# Fitting a nanobody to an archaeal RNA phosphodiesterase

An arginine stands on a strand of this archaeal RNA 2',3'-cyclic phosphodiesterase, in a site it shares with histidines, phenylalanines and other charged residues. Our binder is a nanobody aimed at that site. Nothing here comes from a binding experiment: every structure and outcome is a prediction.

Target sequence: MRAFIALPLPGHITSELSRVQNGFYLRNVKLSYVKDFHLTLKFLGDIDDRKRQEIDGALRNVIFSPFRLTLSDVSGFPTKRKPRVIWAGLKESTDVIALQQRIDAGLASLGFTKENDYTPHITLARVKYIENTKKFEEMLDHLTLQPEKMDMGSFCLFKSDLTPEGPSYTELHRYLAHS

Starting nanobody: QVQLVESGGGLVQAGGSLRLSCAVSGRILGRSAIGWFRQAPGKEREFVATIQWGSSNTLYADSVKGRFTISRDTAKNMVFLQMNSLKIEDTALYYCAVALDGQWDAAEYEDYYDYWGQGTQVTVSS

Numbering is sequential along each chain, with no antibody scheme. Each design makes one or two swaps in the best design so far, and they carry forward only if it improves on that design.

## 1. What does A99->D do in CDR3?

Predicted binding is stronger, and the swap stays. A99 has no lasting contact with the target, whereas D99 forms a salt bridge with target R126. The binder's D101 also trades a backbone hydrogen bond to R126 for a salt bridge. Negative charge near this arginine seems to outweigh the lost hydrogen bond between binder Q52 and target E115.

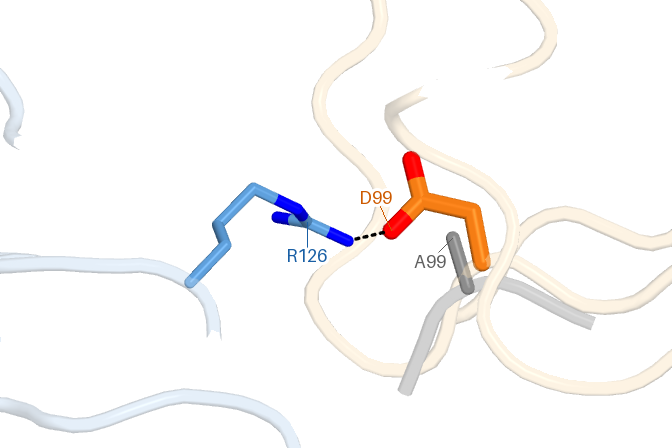
A99->D beside R126, with the old side chain gray, the new one orange and target residues blue. These views use one predicted model apiece and draw its polar contacts as dashes; the text counts only contacts that most of the models share.

## 2. How do S32->A and D105->Q fare?

The pair outperforms design 1 in silico and carries forward. In CDR1, neither serine nor alanine at 32 holds a contact. In CDR3, Q105 keeps the aspartate's hydrogen bond to target Y169, leaves F43 and P167 for F4, and adds a backbone hydrogen bond to S160. A longer, neutral side chain may suit these aromatic surroundings, though neither swap is tested alone.

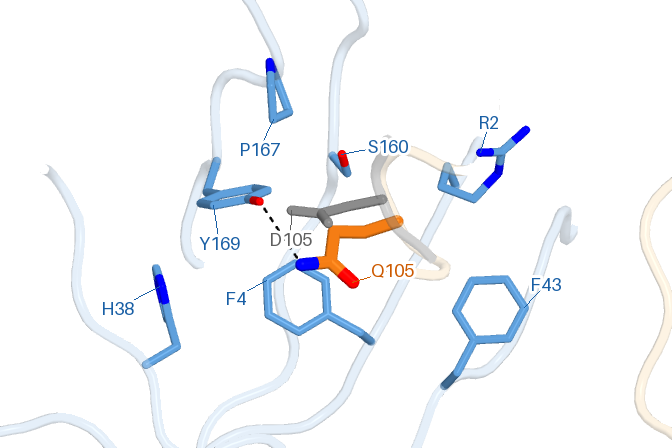
D105->Q among target F4, F43, S160 and Y169.

## 3. What comes of R31->K with D114->I?

This is a poorer predicted binder than design 2. In CDR1, K31 still meets target F77 but loses the arginine's contact and hydrogen bond with H121. In CDR3, I114 stays against target R84 but gives up a backbone hydrogen bond there and the salt bridge to R126. Either swap could be responsible.

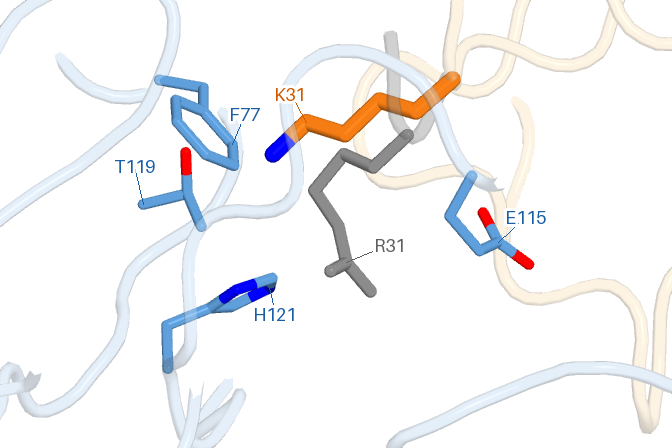
R31->K near target F77 and H121.

## 4. What about R31->E and L100->Q?

They underperform badly in silico, leaving no reliable pose. R31 and CDR3's L100 both lie against target F77, with R31 also bonding to H121 and L100 reaching P78. Reversing one's charge and making the other polar plausibly spoils the cover over that ring.

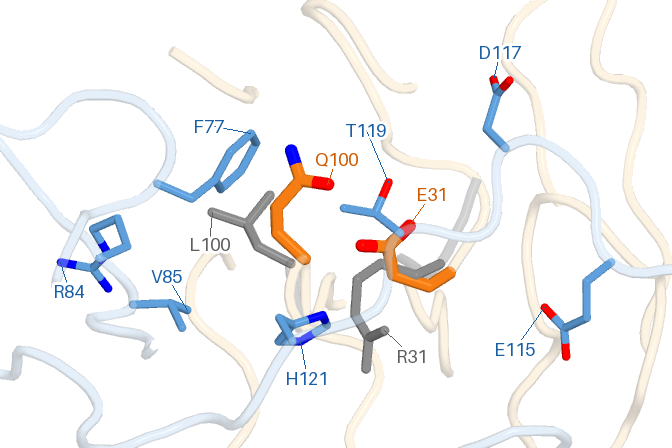
R31->E and L100->Q around target F77, R84 and H121.

## 5. Where do S56->A and D101->R lead?

Predicted binding is far weaker, and the binder cannot be placed with confidence. S56 in CDR2 only grazes target T113, but D101 sits against V85, hydrogen-bonds to H121 and T123, and pairs with R126. A long positive side chain in that spot is the likelier culprit.

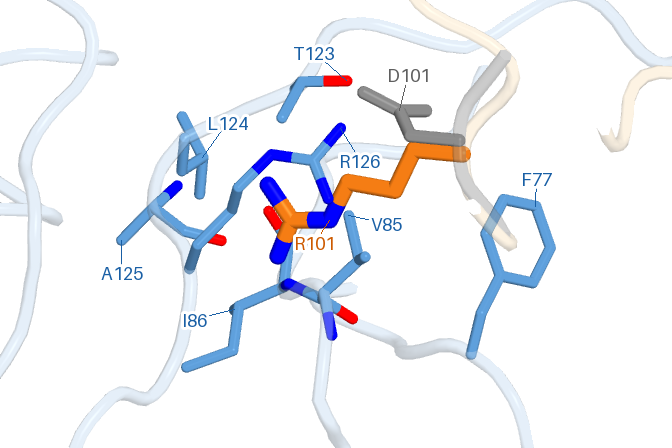
D101->R laid onto the earlier pose, near target V85, T123 and R126.

## 6. What happens with G30->Y and E108->Y?

The pair is predicted to destabilize the complex severely, and no trustworthy pose emerges. G30 in CDR1 brushes target N116 and D117, while E108 in CDR3 forms a salt bridge with R2 and leans on L162. Tyrosine cannot replace that charge, and either ring might crowd its neighbors.

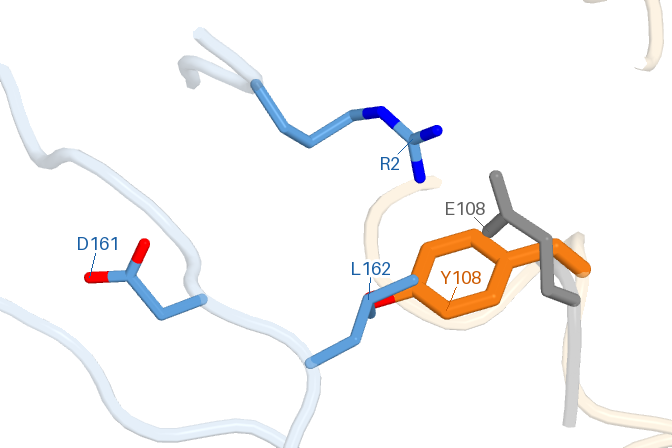
E108->Y laid onto the earlier pose, beside target R2 and L162.

## 7. How does the binder take G30->P and D114->S?

Together they are predicted to stabilize the complex, making this the best design so far. P30 settles against target N116 and D117, which glycine hardly reaches, and may stiffen CDR1. S114 stays beside target R84 without the aspartate's backbone hydrogen bond or its salt bridge to R126, so that bridge appears dispensable.

Elsewhere, binder R31 gains a hydrogen bond to the backbone of target T119, and binder D111 trades a backbone hydrogen bond to K128 for a salt bridge.

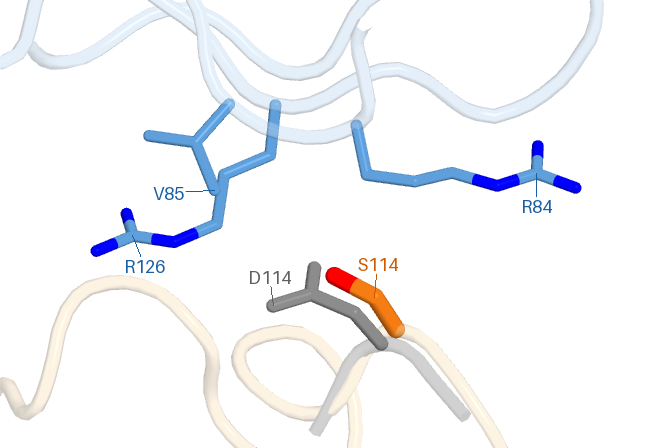
D114->S near target R84 and R126.

## 8. What do P30->K and A106->S change?

Predicted binding is about the same, so design 7 stands. K30 touches target D117 without forming a salt bridge and lets go of N116. In CDR3, S106 only skims target P167, where alanine sits snugly, and binder R31 loses its bond to the T119 backbone. These small losses appear to be tolerated.

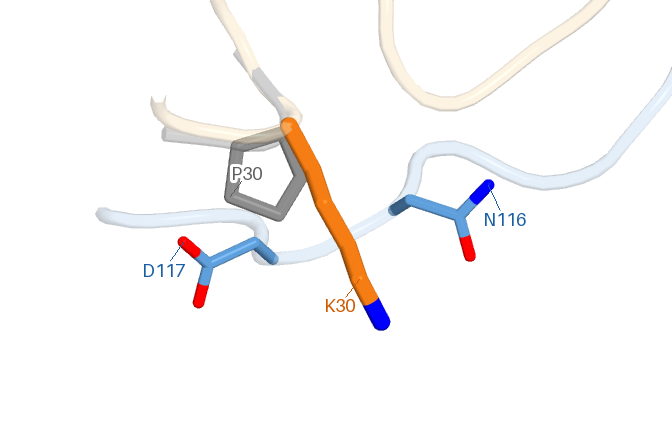
P30->K beside target N116 and D117.

## 9. What follows from G54->S and Q103->H?

The result is a much poorer predicted binder. In CDR2, S54 adds a backbone hydrogen bond to target N116, and in CDR3, H103 bonds to and rests against R126. Both original residues make only glancing contact, so the contacts do not explain the drop. Perhaps CDR2 needs glycine's flexibility.

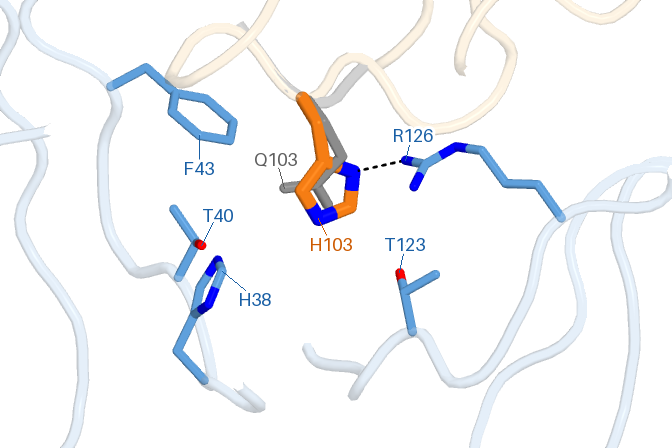
Q103->H among target H38, T123 and R126.

## 10. How do S55->R and S114->N compare?

They draw level with design 7 in silico and are not kept. CDR2's S55 hovers near target T113 and K114, whereas R55 forms a salt bridge with E115. N114 meets target R84 just as serine does. The new bridge may be offset by binder R31 losing its bond to the T119 backbone.

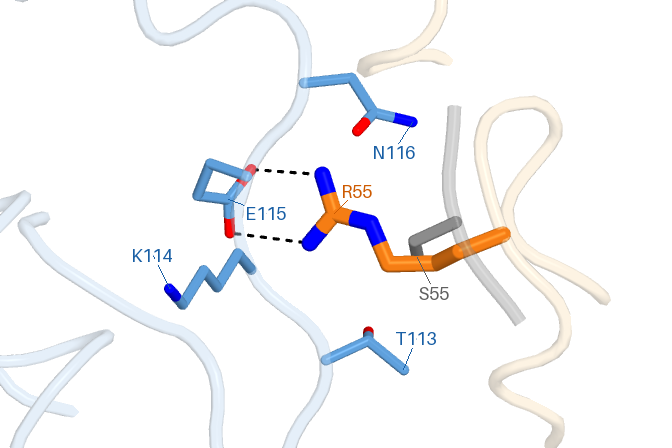
S55->R near target T113, K114 and E115.

## 11. What is the effect of S55->K with L59->W?

Predicted binding is much weaker. K55 also pairs with target E115, but comes close to the like charge of K42. In CDR2, W59 keeps leucine's contacts with target R2 and G45 and extends to D46. Binder R31 and Q52 lose hydrogen bonds to T119 and E115, so repulsion, bulk or both may be disturbing the fit.

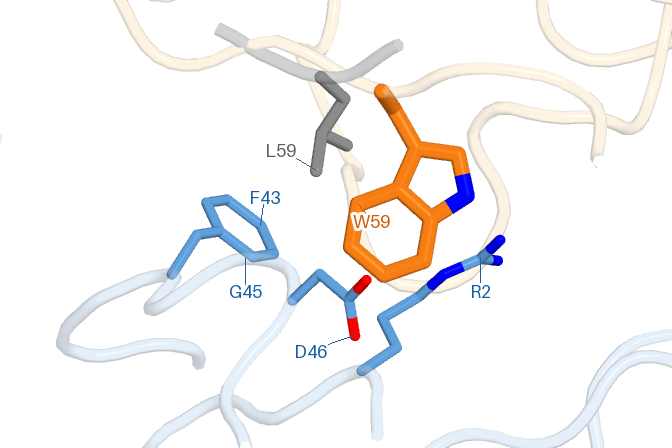
L59->W against target R2, G45 and D46.

## 12. What does Y112->T do alone?

It is predicted to destabilize the complex greatly, with no dependable pose left. Y112 in CDR3 lies against target R126 and P167. A broad ring suits both arginine's flat end and proline, and threonine is probably too short to span them.

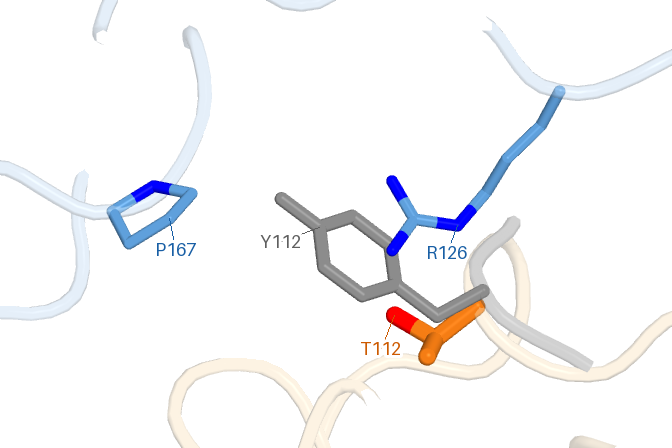
Y112->T laid onto the earlier pose, near target R126 and P167.

## 13. Where do P30->L and N57->L leave the design?

It underperforms design 7 in silico. L30 keeps proline's contacts with target N116 and D117. In CDR2, L57 exchanges a hydrogen bond to target T113 for contact with F43, and nearby Q52 loses its bond to E115. This stretch may prefer polar partners, although proline's rigidity is gone too.

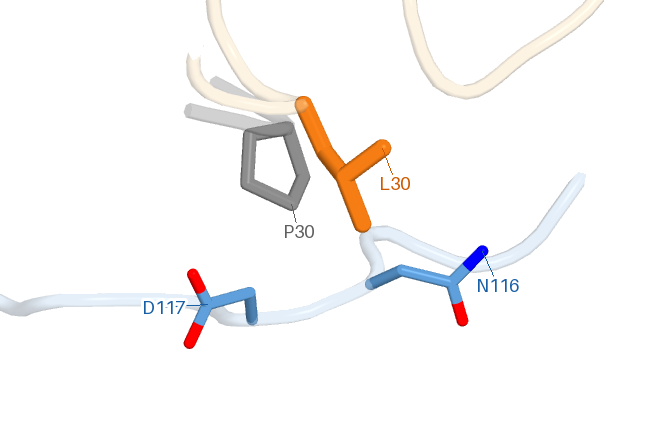
P30->L beside target N116 and D117.

## 14. How about N57->H and Y112->R?

Here predicted binding is weaker. H57 bonds to the backbone of target T113 and touches F112. R112 still lies along target R126, but brings like charges together and loses P167, while binder D111 loses its salt bridge to K128. As with threonine, the missing ring may matter.

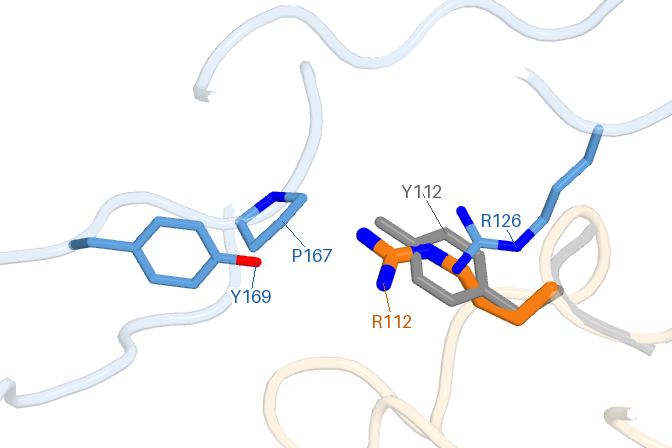
Y112->R near target R126, P167 and Y169.

## 15. What do P30->G and Q105->F bring?

They yield a poorer predicted binder. Back as glycine, position 30 only brushes target N116 and D117. F105 keeps glutamine's contacts with target F4, F43 and Y169 and its backbone bond to S160, but loses the hydrogen bond to H38. Either loss could account for the result.

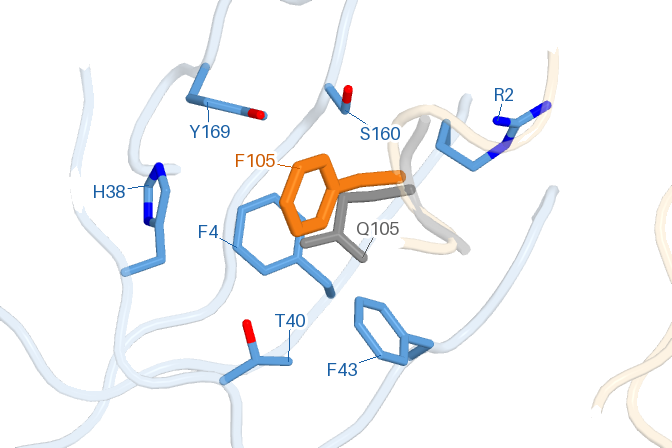
Q105->F among target F4, H38, F43 and Y169.

## 16. How do L29->Q and E108->N play out?

This design underperforms by a wide margin in silico. In CDR1, Q29 gives up leucine's hold on target F77. N108 reduces the salt bridge with target R2 to a hydrogen bond and leaves L162. A hydrophobic contact and a charge pair vanish together, so their costs cannot be separated.

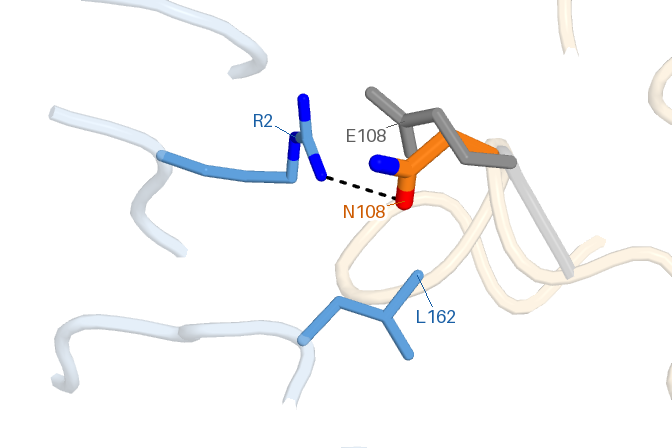
E108->N beside target R2 and L162.

## 17. What does L59->R do by itself?

Predicted binding is far weaker, and the pose becomes uncertain. L59 rests against target R2 and G45. Arginine would put a long, positive side chain next to R2, probably a mismatch in both shape and charge.

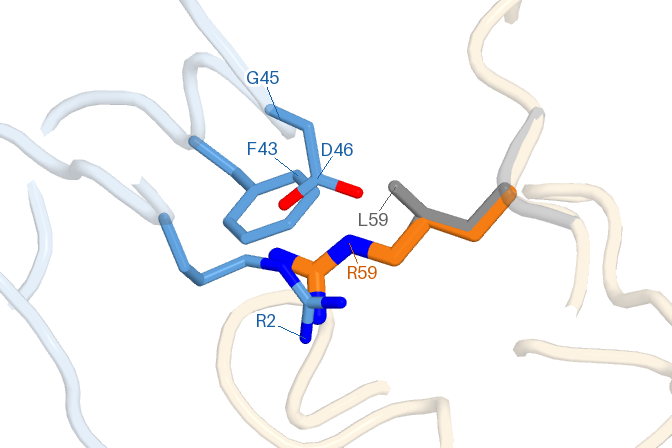
L59->R laid onto the earlier pose, near target R2, G45 and D46.

## 18. What results from G54->L and L59->N?

The pair is predicted to destabilize the complex sharply. L54 makes closer contact than glycine with target N116, while N59 trades leucine's fit against R2 and G45 for a hydrogen bond to R2. Every design that alters 54 or 59 fares badly, though only 59 is ever changed alone.

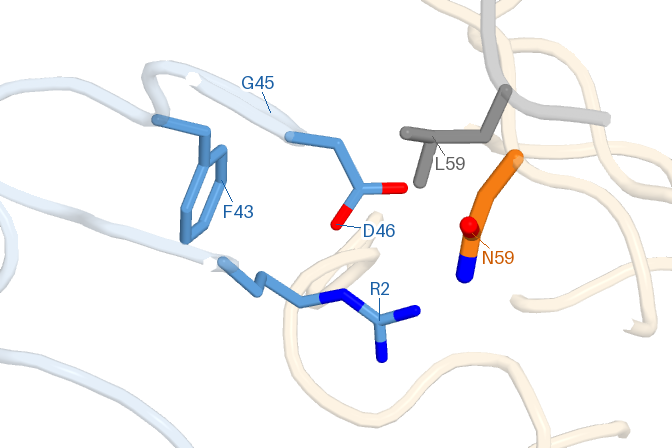
L59->N near target R2 and G45.

## What does this target want from a binder?

Design 7 is the best overall, a far better predicted binder than the start, with a confidently modelled interface. It carries G30->P, S32->A, A99->D, D105->Q and D114->S.

Final nanobody: QVQLVESGGGLVQAGGSLRLSCAVSGRILPRAAIGWFRQAPGKEREFVATIQWGSSNTLYADSVKGRFTISRDTAKNMVFLQMNSLKIEDTALYYCAVDLDGQWQAAEYEDYYSYWGQGTQVTVSS

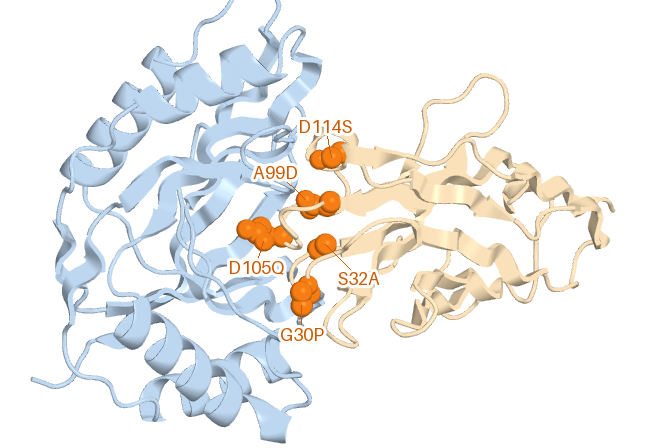
The final complex, with the target pale blue, the binder pale orange and changed side chains as orange spheres.

The predictions favor acidic CDR3 residues facing the target's positive charges: D101 at R126, E108 at R2 and D111 at K128. Aspartate at 99 helps too, although its salt bridge is no longer steady in the final model.

They also favor well-fitted nonpolar contact. Single swaps support the binder's Y112 ring against target R126 and P167, and its L59 against R2 and G45. Paired swaps suggest keeping binder L29, R31 and L100 around target F77, proline at 30 beside N116 and D117, and glycine at 54. Polar Q105 and N57 appear to suit target H38 and T113, while binder positions 106 and 114 tolerate small polar residues.

The predictions disfavor arginine at binder position 59 and a short side chain at 112. Less certainly, they argue against positive charge beside target R126 and polar replacements for the leucines covering F77. An added hydrogen bond or salt bridge does not by itself make a better predicted binder.